A phenylalanine on one helix of the target, a tetratricopeptide repeat-containing protein from Sphingobacteriaceae, meets both helices of the starting design, a 63-residue minibinder.

Target sequence: MIIFEGSRVDKFKYCNMSNRIEELTVFLQESPKDPFLKYALTMEYRKMGDVVKTRAGFEELVRDHADYVGTYYHYAKFLEEQQEKEEALLIYQKGMEIAQQKRNRHAYGELLGAYNLALGVSEDDDWDD

Starting binder: SPAERIERLRRRIAAVGQIYLELKEAASEPDASAFTTIMIEDAEDTLESYLEELRAAIEAEQQ

Backbone model:
Amino acid sequence: MIIFEGSRVDKFKYCNMSNRIEELTVFLQESPKDPFLKYALTMEYRKMGDVVKTRAGFEELVRDHADYVGTYYHYAKFLEEQQEKEEALLIYQKGMEIAQQKRNRHAYGELLGAYNLALGVSEDDDWDD
Amino acid sequence: SPAERIERLRRRIAAVGQIYLELKEAASEPDASAFTTIMIEDAEDTLESYLEELRAAIEAEQQ
């Protein structure tokens, strides 16, 4: 519904996203150890296409909230988008380890599937299948 | 101040509630991943925690 205000056309959406980003940033100042808020802020930056802040957000989540299983699938997918396949595979593996420790079979299966897809795709043959 | 804390908690609950509703919408898609459901559960736990904090703050102010 609300796509943008204050700007025409495409910039309309950025105004709404900026407001939520500002709110989440303030909330994190009050609760800096809340992994859901950091995840939410990171995903807002990802929607904006802000690669630098997206990467920083995921790095912080892994560093400070290593047991937050929701991070690893999205972070690895982001790394694939950035053409960082080797690091993406490492992140998938770490996520599988965390999912196993938490006995979360569903998360483990999703991470394993994404890992195998990324691993089995050669640099030159992505589209043959 | 206590009143400012209550207002900040209300704003936080509203913002996270909007994110929760967006996750619920995403989960209704045929190709939604299991991680959407995991994030919904995390949002619910987060909201429950904030609501408890809000209730306690309101009770403390009314003392």

That phenylalanine is target F36. Binder helix 1 also lies along target R20, F27 and E30, while helix 2 reaches target Y39, Y68, G70 and Y73. All structures and binding outcomes here are computed predictions, and none is measured. Each variant is made from the best design so far, called the template, and compared with it.

## Variant 1: T46W

On this prediction, T46W would make binding weaker. The helix 2 threonine rests against target F36. Tryptophan keeps that contact and reaches target D34, but binder R8 loses touch with target E30. The bulky ring may disturb how the binder sits, and the threonine stays.

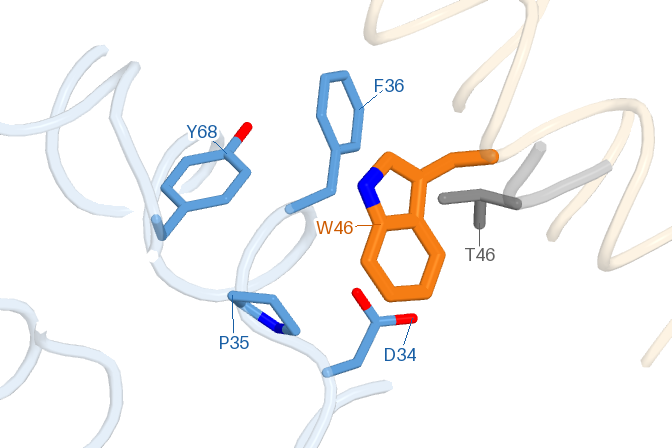
T46W near target D34, F36 and Y68, with the old side chain in gray, the new one in orange and target residues in blue. Dashes in these pictures mark polar contacts in a single prediction; a bond that most other predictions lack is treated as absent in the text.

## Variant 2: I19V

The I19V variant, modelled in complex with the target, is seemingly a much weaker binder. In helix 1, I19 lies against target R20 and F36. Valine is one carbon shorter and may underfill that space, although the variant cannot be placed reliably enough to tell.

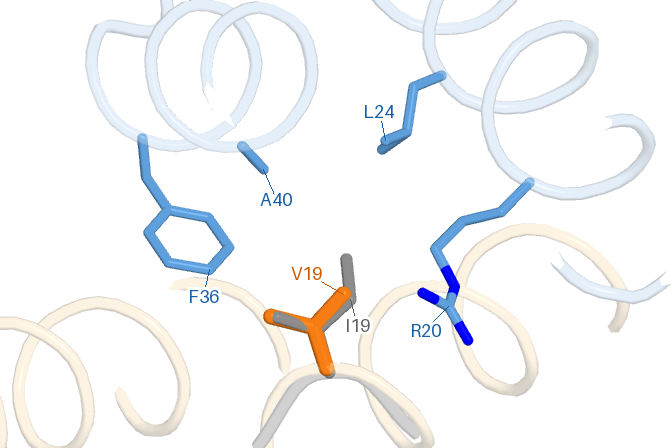
I19V beside target R20, L24, F36 and A40.

## Variant 3: E22L

Against the template, E22L likely loses heavily on predicted binding. This helix 1 glutamate forms salt bridges with target R20 and K47, despite the like charge of target E44 nearby. The variant's position on the target is uncertain, but leucine can form neither bridge, which suggests that the charge pairing matters.

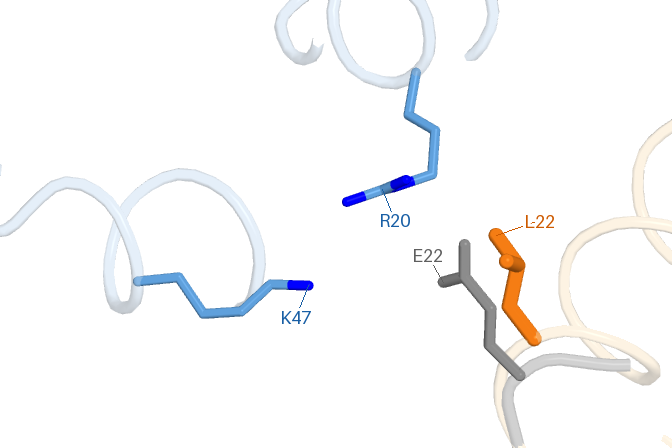
E22L with target R20 and K47.

## Variant 4: R12N/Q18N/A34Y

In simulations of the complex, R12N/Q18N/A34Y binds far less favorably than the template. In the template's helix 1, R12 lies on target F27, pairs with target E30 and hydrogen-bonds to target S31, while Q18 only grazes target R20. A34, in helix 2, touches target E110. No dependable arrangement emerges for the variant, and the loss cannot be assigned to any one mutation.

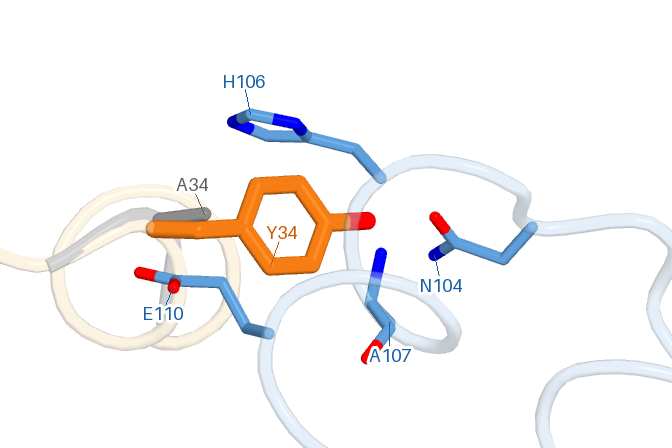
A34Y near target N104, H106, A107 and E110, with the variant laid onto the earlier design's pose.

## Variant 5: M39E

Compared with the template, the binder carrying M39E shows a large gain in predicted affinity. The helix 2 methionine sits against target Y39, Y68 and G70. Glutamate keeps only the contact with target Y39, but adds a hydrogen bond to it. Elsewhere, binder D42 gains contact with target F36, and binder F35 leaves target A107. A tyrosine hydroxyl is a good donor for a carboxylate, so this aromatic patch may reward a well-placed polar partner. M39E enters the template.

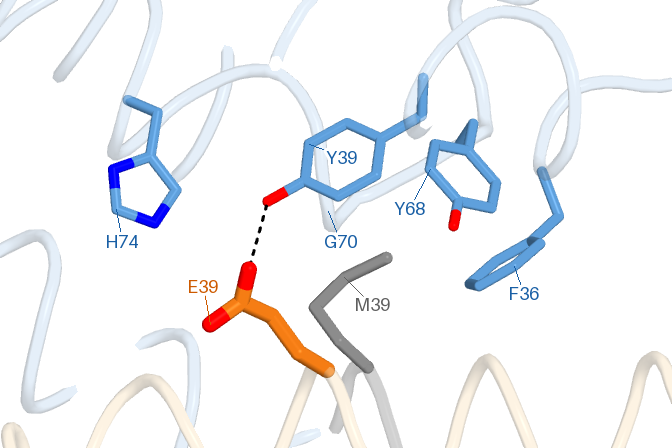
M39E among target F36, Y39, Y68, G70 and H74.

## Variant 6: R12F

As predicted here, R12F would make binding much weaker. In the current template, R12 lies along target F27 and L37 and forms a salt bridge with target E30. Phenylalanine keeps the nonpolar contacts and adds target L24, but the bridge goes and the binder shifts. Binder R11 and A15 move off target F27 toward target E23 and R20, binder L9 meets F27 instead, and binder V16 leaves target F36. The rigid ring seems to fit only at the expense of helix 1's original seating.

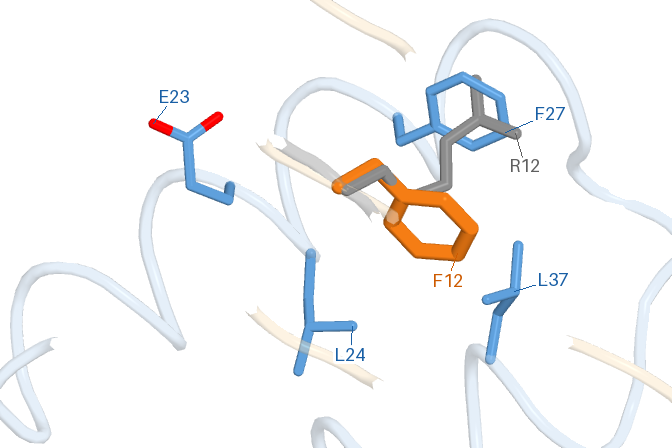
R12F near target E23, L24, F27 and L37, with the old binder laid onto the new pose.

## Variant 7: Y50Q

Modelled with the target, the Y50Q variant appears to be a far weaker binder. Y50, in helix 2, rests against target D34 and hydrogen-bonds to it, whereas glutamine merely brushes target L37. Glutamine can donate hydrogen bonds too, but probably lacks the reach and flat surface that tyrosine offers here.

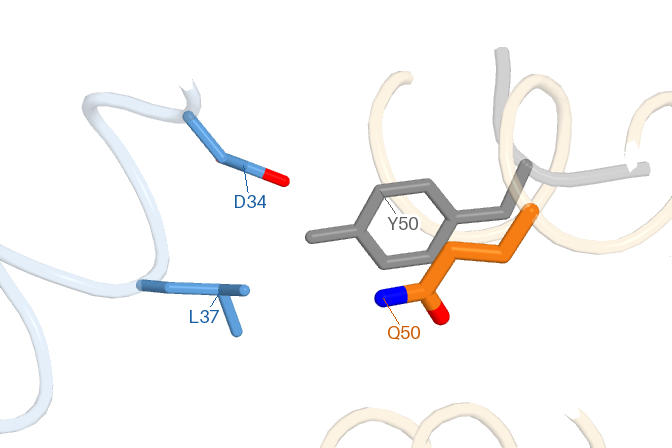
Y50Q with target D34 and L37.

## Variant 8: D42M

Against the template, D42M likely wins on computed binding. The helix 2 aspartate touches target F36 and Y68 and hydrogen-bonds to the latter. Methionine gives up that bond but spreads across target F36, Y39, Y68 and G70, while binder I38 gains contact with target E110. A flexible nonpolar chain plausibly fills this aromatic hollow better, and it also removes a negative charge close to binder E39. D42M is carried forward.

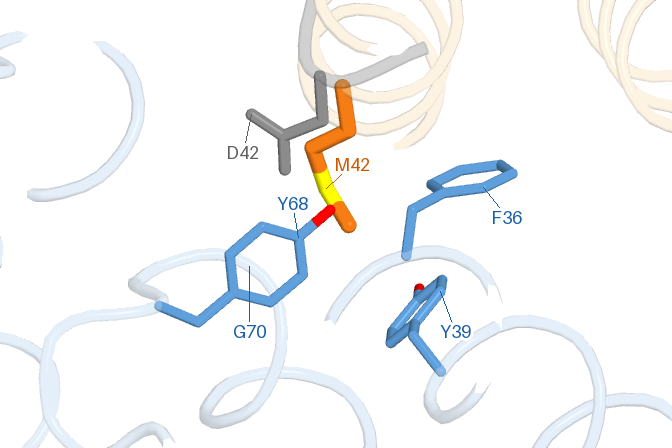
D42M among target F36, Y39, Y68 and G70.

## Variant 9: R12D/E41K/M42L

In simulations, R12D/E41K/M42L binds much less favorably than the template. Two charges are reversed: R12 lies on target F27 and L37, and E41 in helix 2 hardly reaches target H106. A branched leucine also replaces M42 in the aromatic hollow. Aspartate might be repelled by target E30, but with no trustworthy placement and several simultaneous changes, the cause stays open.

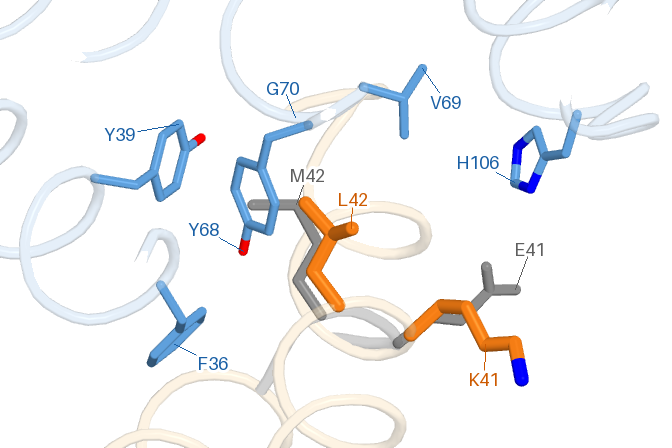
M42L and E41K with target F36, Y39, Y68, G70 and H106.

## Variant 10: R12M

Relative to the template, the binder carrying R12M shows essentially no change in predicted affinity. R12 now contacts target F27 and L37, with no salt bridge to lose. Methionine keeps only F27, and binder I38 slips away from target E110. A long, flexible chain against target F27 may be enough here. The template keeps arginine.

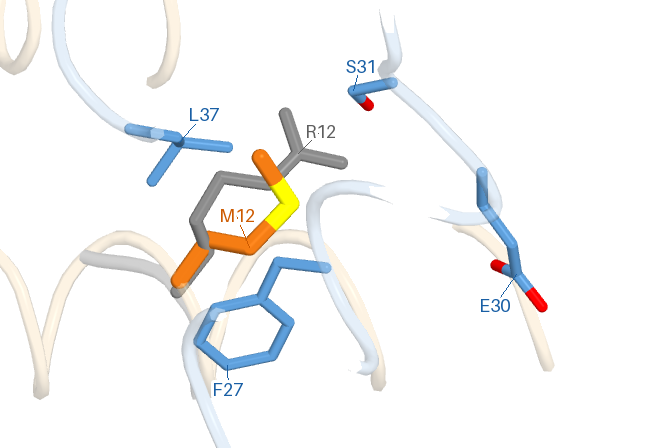
R12M beside target F27, E30, S31 and L37.

## Variant 11: S33D/F35W/E61A

On this prediction, S33D/F35W/E61A would make binding stronger. In the binder's loop, S33 scarcely meets target Y73, whereas aspartate lies against it and forms a hydrogen bond. Early in helix 2, F35 contacts target G70, Y73 and H74. Tryptophan trades H74 for target A107, E110 and L111, and its ring NH allows a hydrogen bond to the backbone of target G70. Binder I38 loses target E110, and position 61 has no lasting target contact before or after.

The new contacts at 33 and 35 are plausible sources of the gain, but this variant does not separate the mutations. All three enter the template.

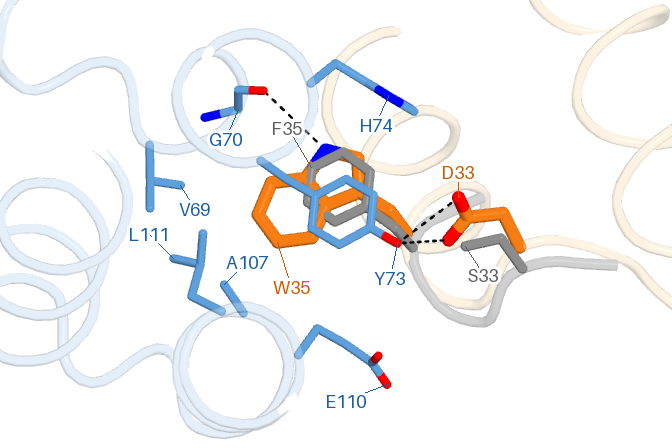
F35W and S33D with target G70, Y73, H74, A107, E110 and L111.

## Variant 12: R12V/W35L/E39F

The R12V/W35L/E39F variant, modelled in the complex, is seemingly a much weaker binder. Valine retains arginine's contacts with target F27 and L37. Leucine at 35 touches only target Y73 and H74, without tryptophan's backbone bond or wide reach. Phenylalanine at 39 meets target F36, Y39 and M43 but cannot replace glutamate's hydrogen bond. Losing these polar links may outweigh the added nonpolar contact, though each mutation's share is unknown.

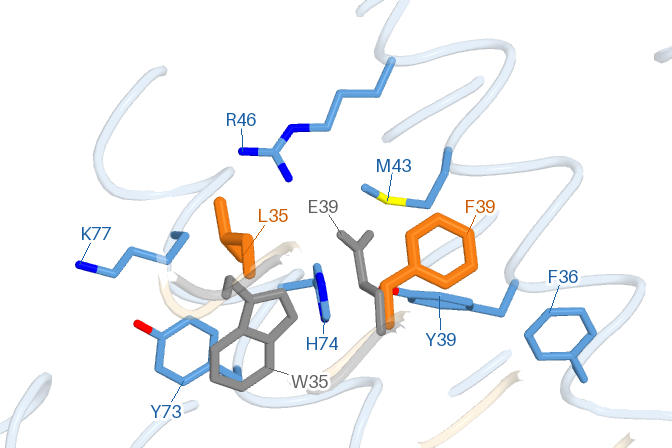
W35L and E39F near target F36, Y39, M43, Y73 and H74, with the old binder laid onto the new pose.

## Variant 13: I19M

Against the template, I19M likely ties on predicted binding. At this stage I19 touches only target R20, and methionine adds target L24 and F36. The wider contact brings no clear benefit, perhaps because a flexible chain costs more to hold in place. Isoleucine stays.

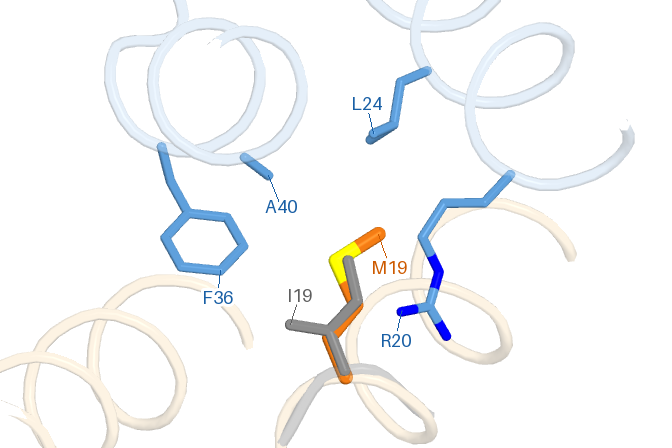
I19M beside target R20, L24, F36 and A40.

## Variant 14: R8A/I19W/M42V

In the simulated complex, R8A/I19W/M42V binds far less favorably than the template. Alanine at 8, in helix 1, all but loses arginine's contact with target E30. Tryptophan at 19 keeps target R20 and adds target F36 and A40. Valine at 42 retains target Y68 but gives up target F36, Y39 and G70. Emptying that hollow is a reasonable explanation, although the other two mutations may contribute.

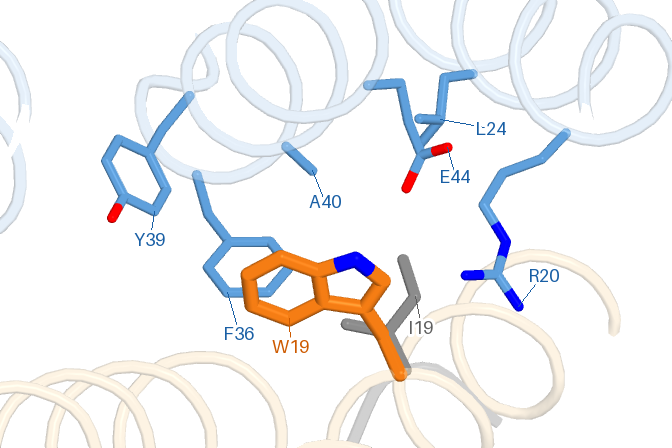
I19W among target R20, L24, F36, Y39, A40 and E44.

## Variant 15: E39N

In comparison to the template, the binder carrying E39N shows a large loss of predicted affinity. Asparagine still hydrogen-bonds to target Y39 and adds a bond to target H74, but no longer nestles against the tyrosine. Binder W35 gains contact with target H74 and loses its bond to the backbone of target G70. Glutamate's length and charge together may suit this site and help keep the neighboring tryptophan aligned.

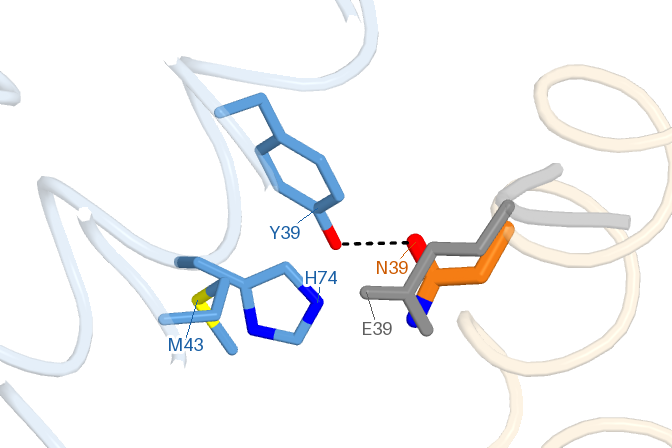
E39N with target Y39, M43 and H74.

## Variant 16: R12M

Applied to the template that now includes S33D/F35W/E61A, R12M is predicted to leave binding about the same. Methionine again keeps target F27 and lets go of target L37, suggesting that the L37 contact is dispensable. The template is unchanged.

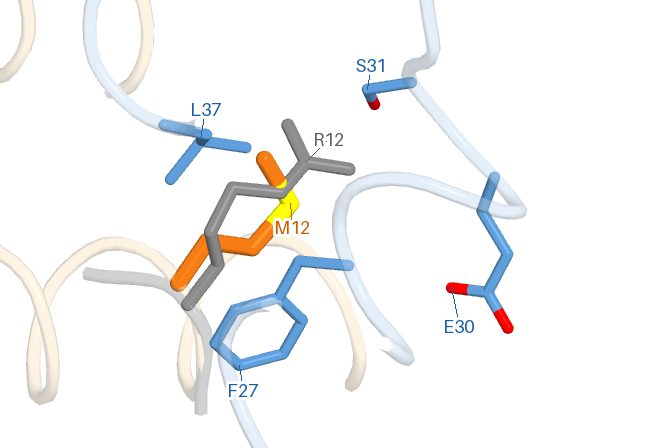
R12M near target F27, E30, S31 and L37.

## Variant 17: V16E/I19R/W35F

Modelled with the target, V16E/I19R/W35F looks like a far weaker binder. Glutamate at 16, in helix 1, keeps valine's contact with target F36 but brings a charge to that nonpolar ring. Arginine at 19 still touches target R20, now setting like charges together. Phenylalanine at 35 gains target H74 but loses target A107 and L111 and the bond to target G70.

The effects spread: binder A34, E39 and M42 lose packing against target E110, Y39 and F36, respectively. New hydrogen bonds from binder R12 to target S31 and from binder E39 to target H74 evidently do not compensate. Any of the three mutations could be responsible.

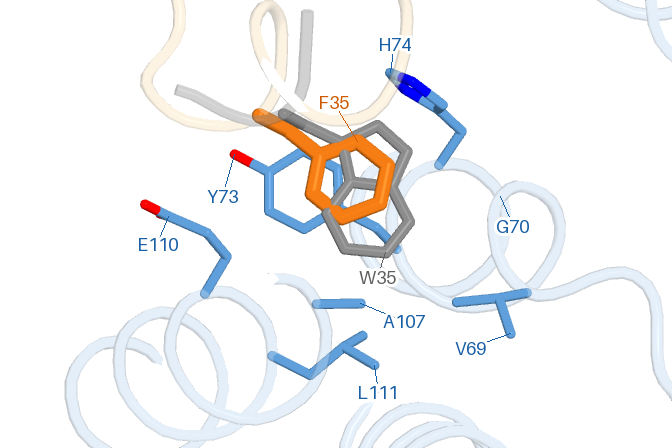
W35F among target G70, Y73, H74, A107, E110 and L111.

## The resulting design and what the target wants

The best design overall is variant 11, which carries S33D/F35W/M39E/D42M/E61A relative to the start. It is predicted to bind far better than the starting binder, and its interface is modelled with confidence.

Final binder: SPAERIERLRRRIAAVGQIYLELKEAASEPDADAWTTIEIEMAEDTLESYLEELRAAIEAAQQ

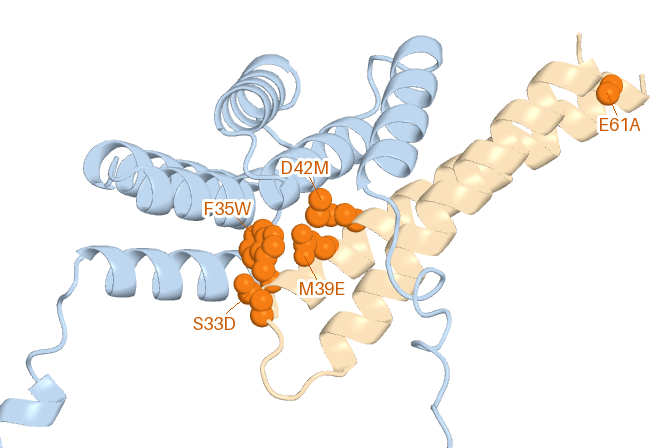
The whole final complex, with the target in pale blue, the binder in pale orange and the side chains that differ from the start as orange spheres.

Along binder helix 2, the predictions favor a mix of hydrogen bonds and nonpolar packing. Single mutations give the clearest support to glutamate at 39 for target Y39, methionine at 42 for the hollow beside target F36, and tyrosine at 50 for target D34. Tryptophan at 35, bonded to the backbone of target G70, and the loop aspartate at 33, bonded to target Y73, are favored as part of a group of mutations.

Along helix 1, the predictions favor glutamate at 22 opposite target R20, isoleucine or methionine at 19, and a long, flexible arginine or methionine at 12 against target F27. Small, uncharged side chains at binder 16, 43 and 46 complete the surroundings of target F36.

They disfavor phenylalanine at 12, tryptophan at 46, a shortened side chain at 19 or 50, and the neutral replacements tried for the glutamates at 22 and 39. Touching more of the target does not by itself improve modelled binding, and a new side chain seems to help most when it suits its partners and leaves both helices seated.